The target is an archaeal VapC family toxin, the toxic partner of a type II toxin-antitoxin system. The site is a mostly helical surface, where nonpolar side chains lie among charged and polar ones.

Target sequence: MYFIDSSIFLELYLMQDKWEDCEVLFQKIADSKLTAACSDFLIYSSIIVMETRAKEIERIKKFLVMIENLGGLRIIRPGLEEWKNATKTMKEENLDFDDALVISCMKANNIRDLISFDRHFDKVKEIRRIEPRGVL

Starting binder, an 83-residue minibinder: MASRAARRGMSKAERAEDDLRYAKSRGLIGPFEKLLFRILIKALKRAIAAGLESSAQARRTEETLQDLNRESDRLRREYERLQ

Predicted structure:
């Protein structure tokens, strides 16, 4: 099972450099050929970025419909315990809170593989960061 | 694009597929929208096969496909007008 951060959603939505790899990835998740997790806070943060860059409400609605129809996607909702553990990770790994919460959420759910373009995770020994092309 | 008569005989899923083929052939939708079309057409087909076409999720899927179709139709008409 893989964990997906917001960089993957945004790569496709905003047509960044590697959007094609993300398109293939999401198709596999939609078809349940690949199982992945993300967290509700990452969906939220992705939408904030989308709103900031282009206030296209109808397109944001379409993004949420896509999320609802990704058959292989599990949405994890961290509780306060995961938030507290994230503060320990901030100190131990010198990460900001958002990145530390990703780690805390992955650990609580026994997920070691992170699909992300964010190289800040490379210093975290307990996880393996993979770009979409490495999973395809 | 299938003719008007052929489209009247199509299921909702078949019409959505025809609209996607037409929009793609004209370059009128981007990659995010193309992916969304494909995902929703499959989701609608699964809902129909399972007898769930009246569910809340199937209705949302259908509404989104209709919005995508309308957007594609507007862009197609504008493209044809400029020819």
């Amino acid at each position: 099972m893989y964990f997906i951060d917001s960089s993957i959603f945004l790569e496709l939505y905003l047509m960044q450099d590697k959007w094609e790899d993300c398109e293939v990835l999401f198709q596999k998740i939609a078809d349940s050929k690949l199982t992945a997790a993300c967290s509700d806070f990452l969906i939220y943060s992705s939408i904030i970025v989308m709103e900031t860059r282009a206030k296209e409400i109808e397109r944001i609605k379409k993004f949420l419909v896509m999320i609802e129809n990704l058959g292989g996607l599990r949405i994890i909702r961290p509780g306060l315990e995961e938030w507290k553990n994230a503060t320990k990770t901030m100190k131990e790994e010198n990460l900001d809170f958002d990145d530390a919460l990703v780690i805390s959420c992955m650990k609580a759910n026994n997920i070691r593989d992170l699909i992300s373009f964010d190289r800040h995770f490379d210093k975290v020994k307990e996880i393996r960061r993979i770009e979409p092309r490495g999973v395809l | 694009m299938a003719s008007r008569a052929a489209r009247r005989g199509m299921s909702k899923a078949e019409r959505a597929e025809d609209d996607l083929r037409y929009a793609k052939s004209r370059g009128l939708i981007g990659p995010f929208e193309k992916l969304l079309f494909r995902i929703l057409i499959k989701a609608l087909k699964r809902a129909i096969a399972a007898g769930l076409e009246s569910s809340a999720q199937a209705r949302r899927t259908e509404e989104t496909l209709q919005d995508l179709n309308r957007e594609s139709d507007r862009l197609r008409r504008e493209y044809e007008r400029l020819q």

Every structure and every reported effect comes from computer prediction, with nothing measured. Each trial makes its replacements in the parent, the best binder so far, and is judged against it.

Trial 1. Glu33 and Leu40 lie in the binder's second helix. Glu33 forms a salt bridge with target Arg59, and Leu40 rests against target Val65 and Asn69. Do E33K and L40K confer improved recognition of the target?

Result: No, predicted recognition worsens greatly, and the variant cannot be placed reliably. Lys33 would face a like charge and Lys40 would bring a charge against a valine, so either could be responsible. The parent is kept.

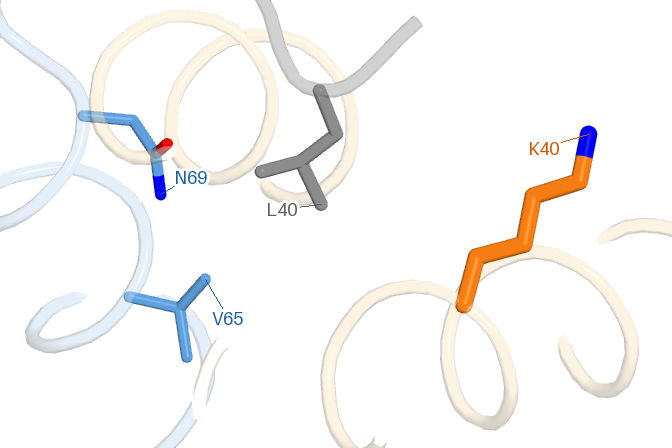
L40K near target Val65 and Asn69, with the variant laid onto the parent's pose, the old side chain gray, the new one orange and target residues blue. Each close-up shows one of several predicted models, with close polar atoms joined by dashes; only those that persist from model to model count as bonds in the text.

Trial 2. In the binder's second helix, Pro31 sits against target Met15 and Trp19, while Leu40 covers target Val65 and Asn69. Would P31R and L40Y likely compromise the binder's hold on the target?

Result: Yes, the predicted hold is far weaker, with no dependable pose. A long, charged arginine may be a poor substitute for proline's compact ring, and tyrosine may crowd the space leucine fills. Neither is carried forward.

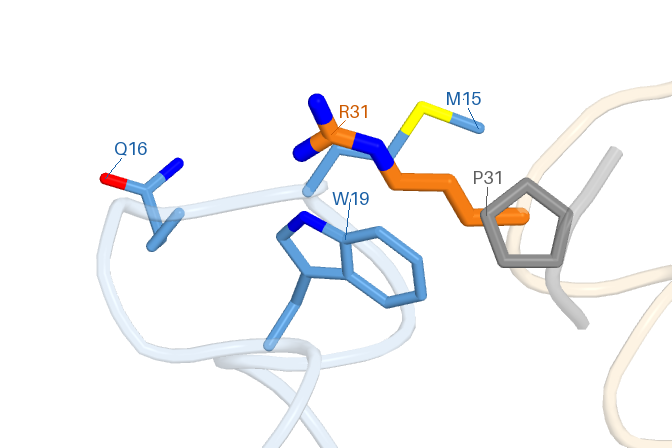
P31R beside target Met15, Gln16 and Trp19.

Trial 3. Binder Glu33 pairs with target Arg59. Gln57, in the third helix, touches target Glu68 and hydrogen-bonds to target Asn69. Which direction does affinity move with E33Y and Q57G?

Result: Downward in the prediction, and the binding arrangement becomes uncertain. Tyrosine cannot supply the negative charge, while glycine removes a side chain and tends to loosen a helix. Either loss could matter, and the parent stands.

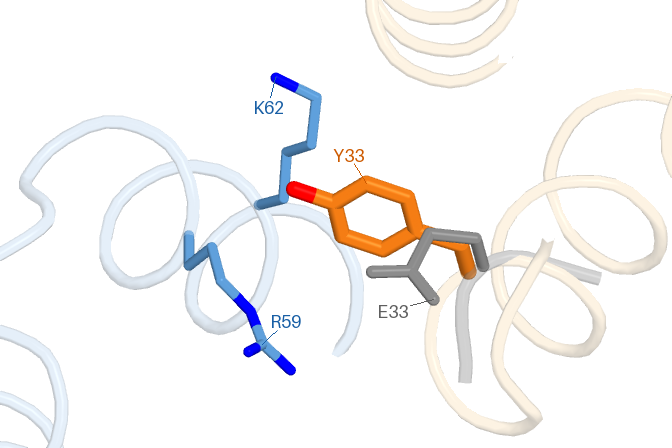
E33Y near target Arg59 and Lys62.

Trial 4. Leu36 in the binder's second helix lies against target Lys62 and Met66, and Leu68 in the third also meets that lysine. Is the interaction likely to be reinforced by L36A and L68A?

Result: No, it is predicted to stay about as it is, so the parent remains. Ala36 still reaches target Met66, Ala68 makes no lasting contact, and binder Glu71 loses its salt bridge to target Lys62. New contacts may compensate: binder Ile39 meets target Leu70, and binder Ala43 and Thr61 engage target Asn69.

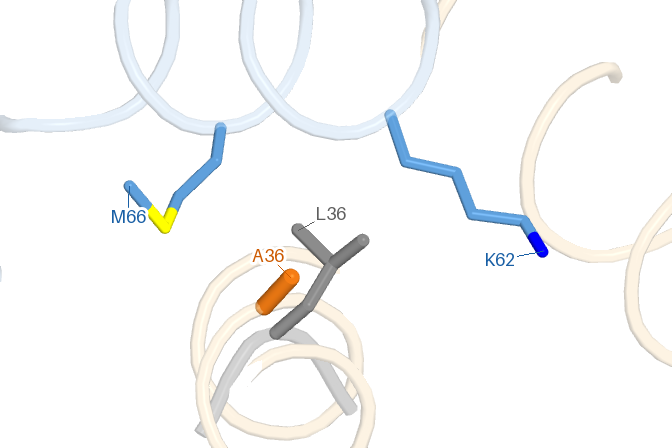
L36A beside target Lys62 and Met66.

Trial 5. Along the binder's second helix, Phe32 nestles among target Leu12, Tyr13, Arg59, Lys62, Phe63 and Met66. Pro31 touches target Met15 and Trp19, Leu40 touches target Val65 and Asn69, and Lys42 pairs with target Asp31. Do P31M, F32W, L40F and K42M confer improved recognition?

Result: No, computed recognition falls sharply and no trustworthy pose emerges. Larger side chains may overfill a close fit, and Met42 cannot form the salt bridge. The blame cannot be divided, and the whole set is dropped.

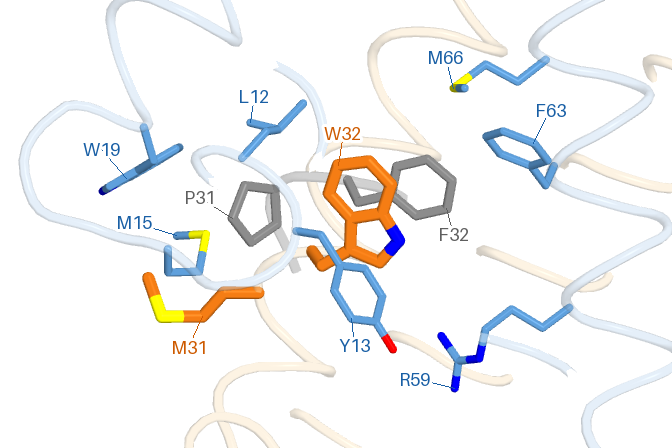
F32W and P31M among target Leu12, Tyr13, Met15, Trp19, Arg59, Phe63 and Met66.

Trial 6. Binder Glu33 bridges to target Arg59, and nearby Leu35 leans on target Glu23 and Gln27. Would E33D and L35H likely compromise the hold?

Result: Yes, the predicted hold weakens severely, leaving the pose in doubt. Aspartate keeps the charge but may be too short, and polar histidine may fit less well than leucine. The parent is retained.

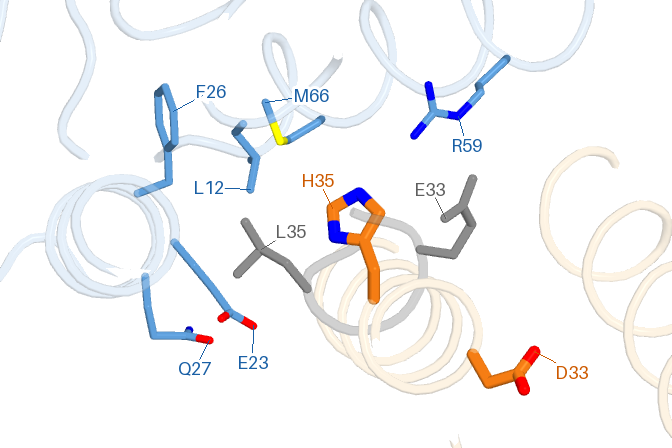
L35H and E33D, laid onto the parent's pose, near target Glu23, Phe26, Gln27, Arg59 and Met66.

Trial 7. Ala16 in the binder's first helix has no regular contact with the target. Binder Gln57 touches target Glu68 and hydrogen-bonds to target Asn69. Which direction does affinity move with A16S and Q57R?

Result: Upward, by prediction, and this variant becomes the parent. The binder shifts, and Arg57 lies against target Glu68 and hydrogen-bonds to its backbone, while Ser16 makes no persistent contact. The gain could come from either replacement or from the altered placement.

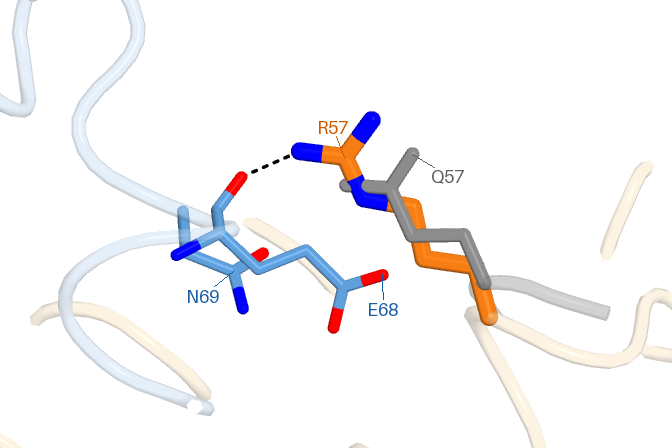
Q57R beside target Glu68 and Asn69.

Trial 8. Binder Ala2, in a loop, has no settled partner, and first-helix Tyr22 lies against target Leu14, Arg53 and Ala54. Binder Glu33 pairs with target Arg59, and third-helix Thr64 touches target Val65. Is the interaction likely to be reinforced by A2I, Y22L, E33I and T64L?

Result: No, it is likely undermined, and badly, with no credible pose. Losing the Glu33 salt bridge is a recurring suspect, though the smaller residue at binder position 22 or the larger one at 64 could contribute. None is kept.

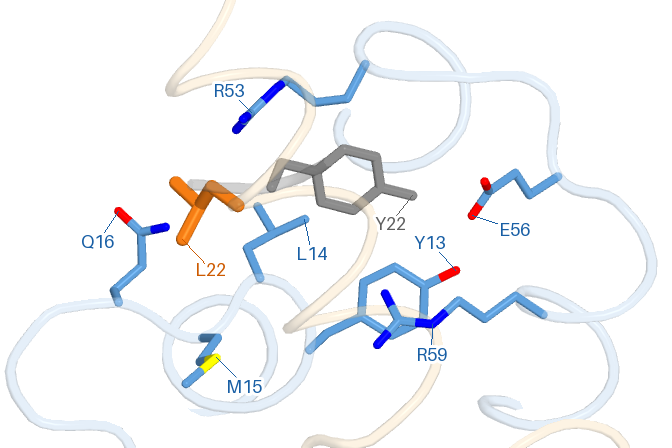
Y22L, laid onto the parent's pose, near target Tyr13, Leu14, Met15 and Arg53.

Trial 9. Arg21 in the binder's first helix has no stable target contact, and binder Arg57 engages the backbone and surface of target Glu68. Do R21H and R57Q confer improved recognition?

Result: Yes, predicted recognition improves, giving a new parent. The pose moves and Gln57 recovers its hydrogen bond to target Asn69. His21 has no steady partner, but binder Ser16 now engages target Leu14 and Met15, and binder Lys12 meets target Gln16. The salt bridge from binder Glu71 to target Lys62 is lost. Arg57 is evidently unnecessary, as this parent differs from the start only by A16S and R21H, which may help by repositioning the first helix.

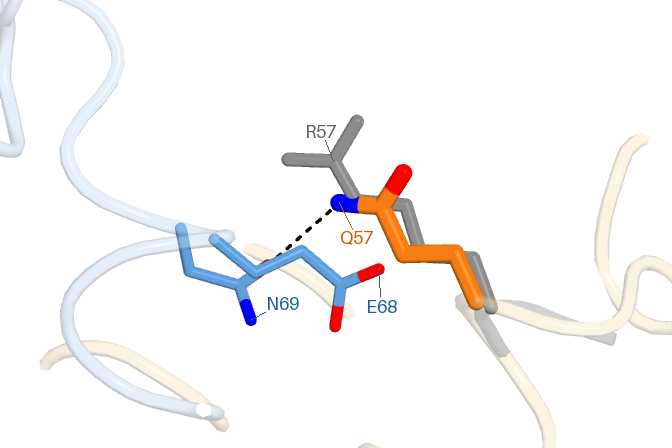
R57Q beside target Glu68 and Asn69.

Trial 10. In the binder's third helix, Gln57 contacts target Glu68 and Asn69, and Arg60 forms a salt bridge with the same glutamate. Would Q57H and R60Y likely compromise the hold?

Result: Yes, the modelled hold loosens, and the parent stays. His57 preserves glutamine's contacts, whereas Tyr60 trades the salt bridge for packing against target Lys61 and Val65. The lost charge pair is the likelier cause, although binder Ser16 also lets go of target Leu14 and Met15.

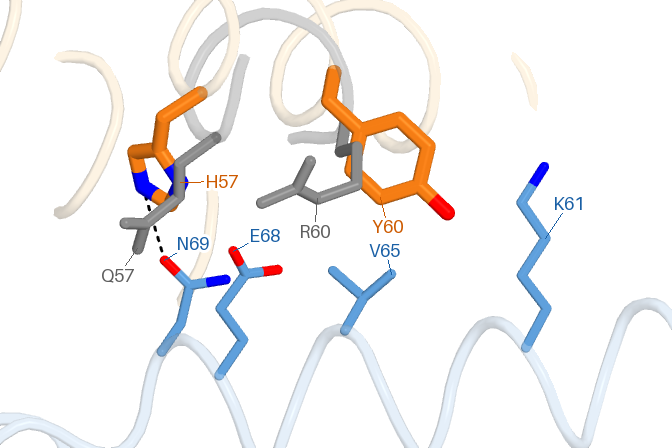
Q57H and R60Y near target Lys61, Val65, Glu68 and Asn69.

Trial 11. Ile39 in the binder's second helix rests on target Ala30 and Asn69, and binder Thr64 on target Val65. Which direction does affinity move with I39Y and T64I?

Result: Steeply downward in the prediction, with no convincing placement. Tyrosine may be too large for the space beside target Ala30, and isoleucine's extra bulk could also interfere. Both are discarded.

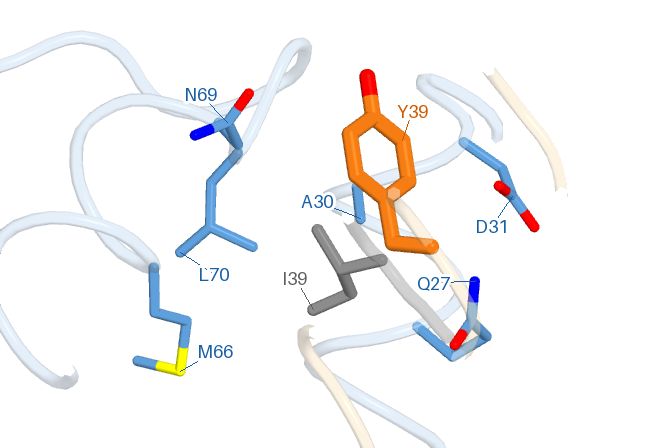
I39Y among target Gln27, Ala30, Asp31, Met66, Asn69 and Leu70.

Trial 12. In the binder's first helix, Arg4 forms salt bridges with target Asp99 and Asp118 and hydrogen-bonds to target His120. Binder Glu17 pairs with target Arg53. Is the interaction likely to be reinforced by R4D and E17D?

Result: No, it is likely left much as it is, and the parent is kept. The pose shifts, neither aspartate finds a lasting partner, and binder Lys12, Arg15 and Ser16 also lose contacts. This suggests that these first-helix interactions contribute little.

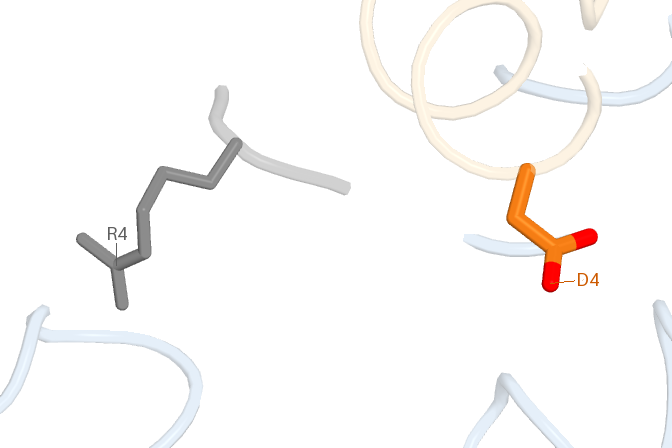
R4D, with the old binder laid onto the new pose and no target residue close enough to draw.

Trial 13. Binder Ala13 touches target Arg53 and hydrogen-bonds to it through the backbone, and binder Asp19 meets target Met15. In the third helix, Gln57 contacts target Glu68 and Asn69, and Thr64 touches target Val65. Do A13E, D19L, Q57R and T64W confer improved recognition?

Result: No, predicted recognition worsens, so the parent stands. The binder moves, and Glu13, Leu19 and several neighbors lose contacts. Arg57 bonds to the backbone of target Glu68, Trp64 spreads over target Lys61, Lys62 and Val65, and binder Glu71 pairs with Lys62 again. Since Arg57 appears in an earlier gain, the bulky tryptophan or the first-helix replacements seem likelier causes.

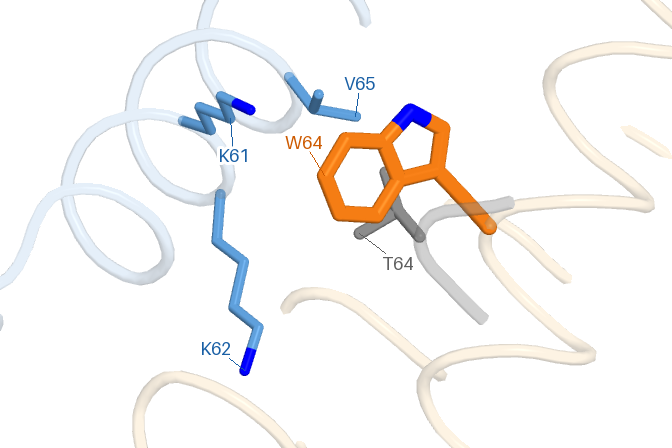
T64W against target Lys61, Lys62 and Val65.

Trial 14. Binder Leu40 covers target Val65 and Asn69, while third-helix Glu71 only grazes target Lys62. Would L40N and E71Q likely compromise the hold?

Result: Yes, the computed hold weakens, and neither is adopted. In a shifted pose, Asn40 hydrogen-bonds to target Asn69 but leaves Val65, and Gln71 remains marginal. Binder Ala43, Thr61 and Thr64 gain contacts as the first helix loses some. The loss of leucine's nonpolar packing is a plausible cause.

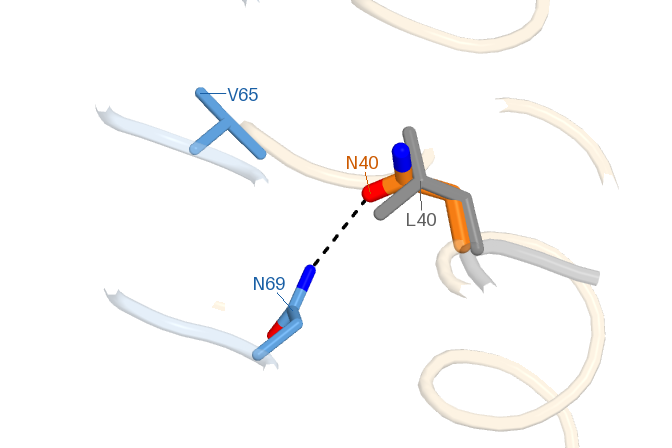
L40N beside target Val65 and Asn69.

Trial 15. In the binder's first helix, Lys12 engages target Gln16, while Ala13 and Glu17 engage target Arg53. Binder Thr64 touches target Val65. Which direction does affinity move with K12M, A13V, E17D and T64V?

Result: Upward in the model, and the variant becomes the parent. The pose shifts, and Met12, Val13, Asp17 and their neighbors Arg15 and Ser16 lose their contacts. Val64 packs against target Lys62 as well as Val65. Binder Lys34 pairs with target Glu23, binder Leu35 reaches target Met66, and binder Ala43 meets target Asn69. Valine is nonpolar and about threonine's size, so it may fit where the larger residues tried do not, though its effect is not isolated.

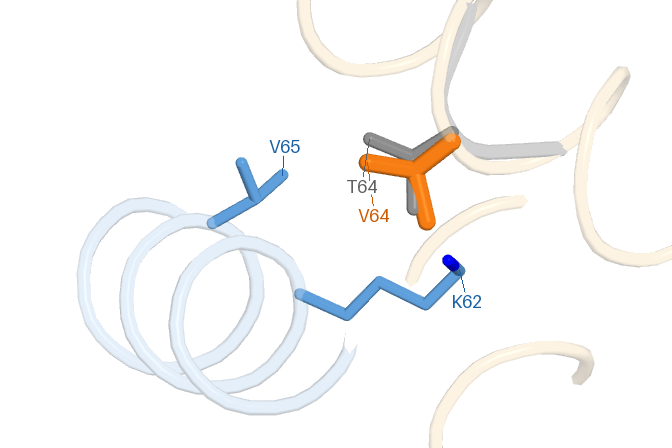
T64V against target Lys62 and Val65.

Trial 16. Binder Met1, in a loop, and first-helix Ser11 have no consistent target contacts. In the second helix, Lys34 and Arg38 both form salt bridges with target Glu23, and Arg38 hydrogen-bonds to target Gln27. Is the interaction likely to be reinforced by M1R, S11T, K34R and R38I?

Result: Yes, it is likely reinforced, and these replacements are kept. Arg34 maintains the salt bridge and also lies against target Trp19, Ile38 packs on target Gln27, and binder Phe32 regains contact with target Lys62. Arg1 and Thr11 find no regular partner. One salt bridge to target Glu23 may suffice, freeing binder position 38 for packing, but no single replacement can be credited.

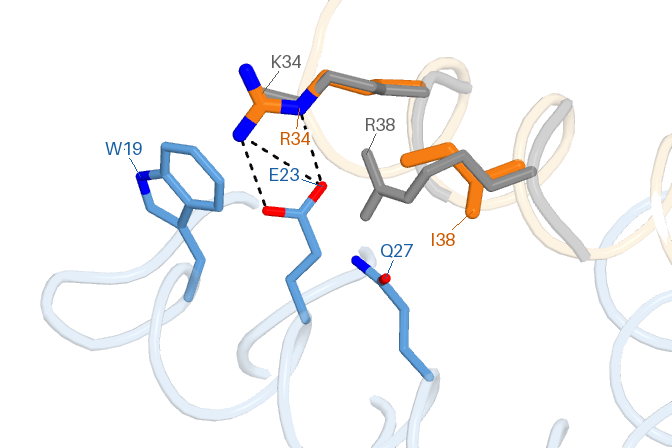
R38I and K34R near target Trp19, Glu23 and Gln27.

This last variant is the best overall, with a confidently modelled interface and predicted binding far better than the start. It carries M1R, S11T, K12M, A13V, A16S, E17D, R21H, K34R, R38I and T64V.

Final binder: RASRAARRGMTMVERSDDDLHYAKSRGLIGPFERLLFIILIKALKRAIAAGLESSAQARRTEEVLQDLNRESDRLRREYERLQ

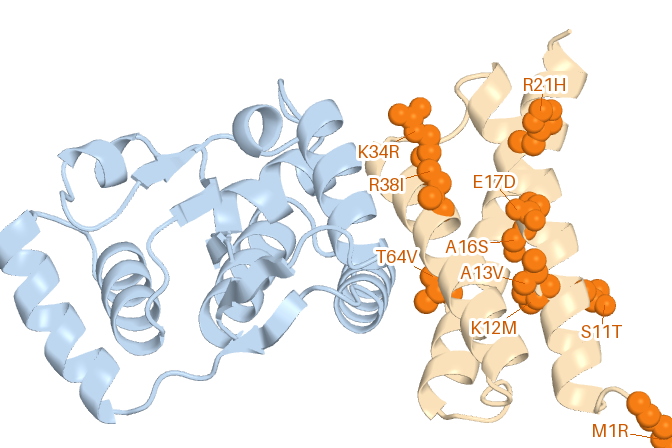
The whole final complex, with the target pale blue, the binder pale orange and side chains that differ from the start as orange spheres.

The predictions favor an interface carried by the binder's second and third helices, with a closely fitted nonpolar center. Binder Pro31 sits against target Met15 and Trp19, and binder Phe32 among target Tyr13, Arg59, Lys62 and Phe63. Aliphatic side chains continue the strip: binder Leu35 and Ile39 around target Phe26, Ala30 and Met66, binder Ile38 on target Gln27, and binder Leu40 and Val64 on target Val65.

Around this center, the favored design has matching polar partners. Binder Glu33 pairs with target Arg59, binder Arg34 with target Glu23, binder Lys42 with target Asp31, and binder Arg60 with target Glu68. Binder Gln57 and Thr61 hydrogen-bond to target Asn69. Binder positions 36 and 68 tolerate alanine, and the first helix keeps no steady contact in the final model.

The predictions argue against replacing binder Glu33 or Leu40, since every variant that does so fares worse. They also disfavor added bulk at binder positions 31, 32 and 39, histidine at 35, anything larger than valine at 64, and giving up the charge at 60. Each caution comes from replacements made in combination, so it is an inference about that position.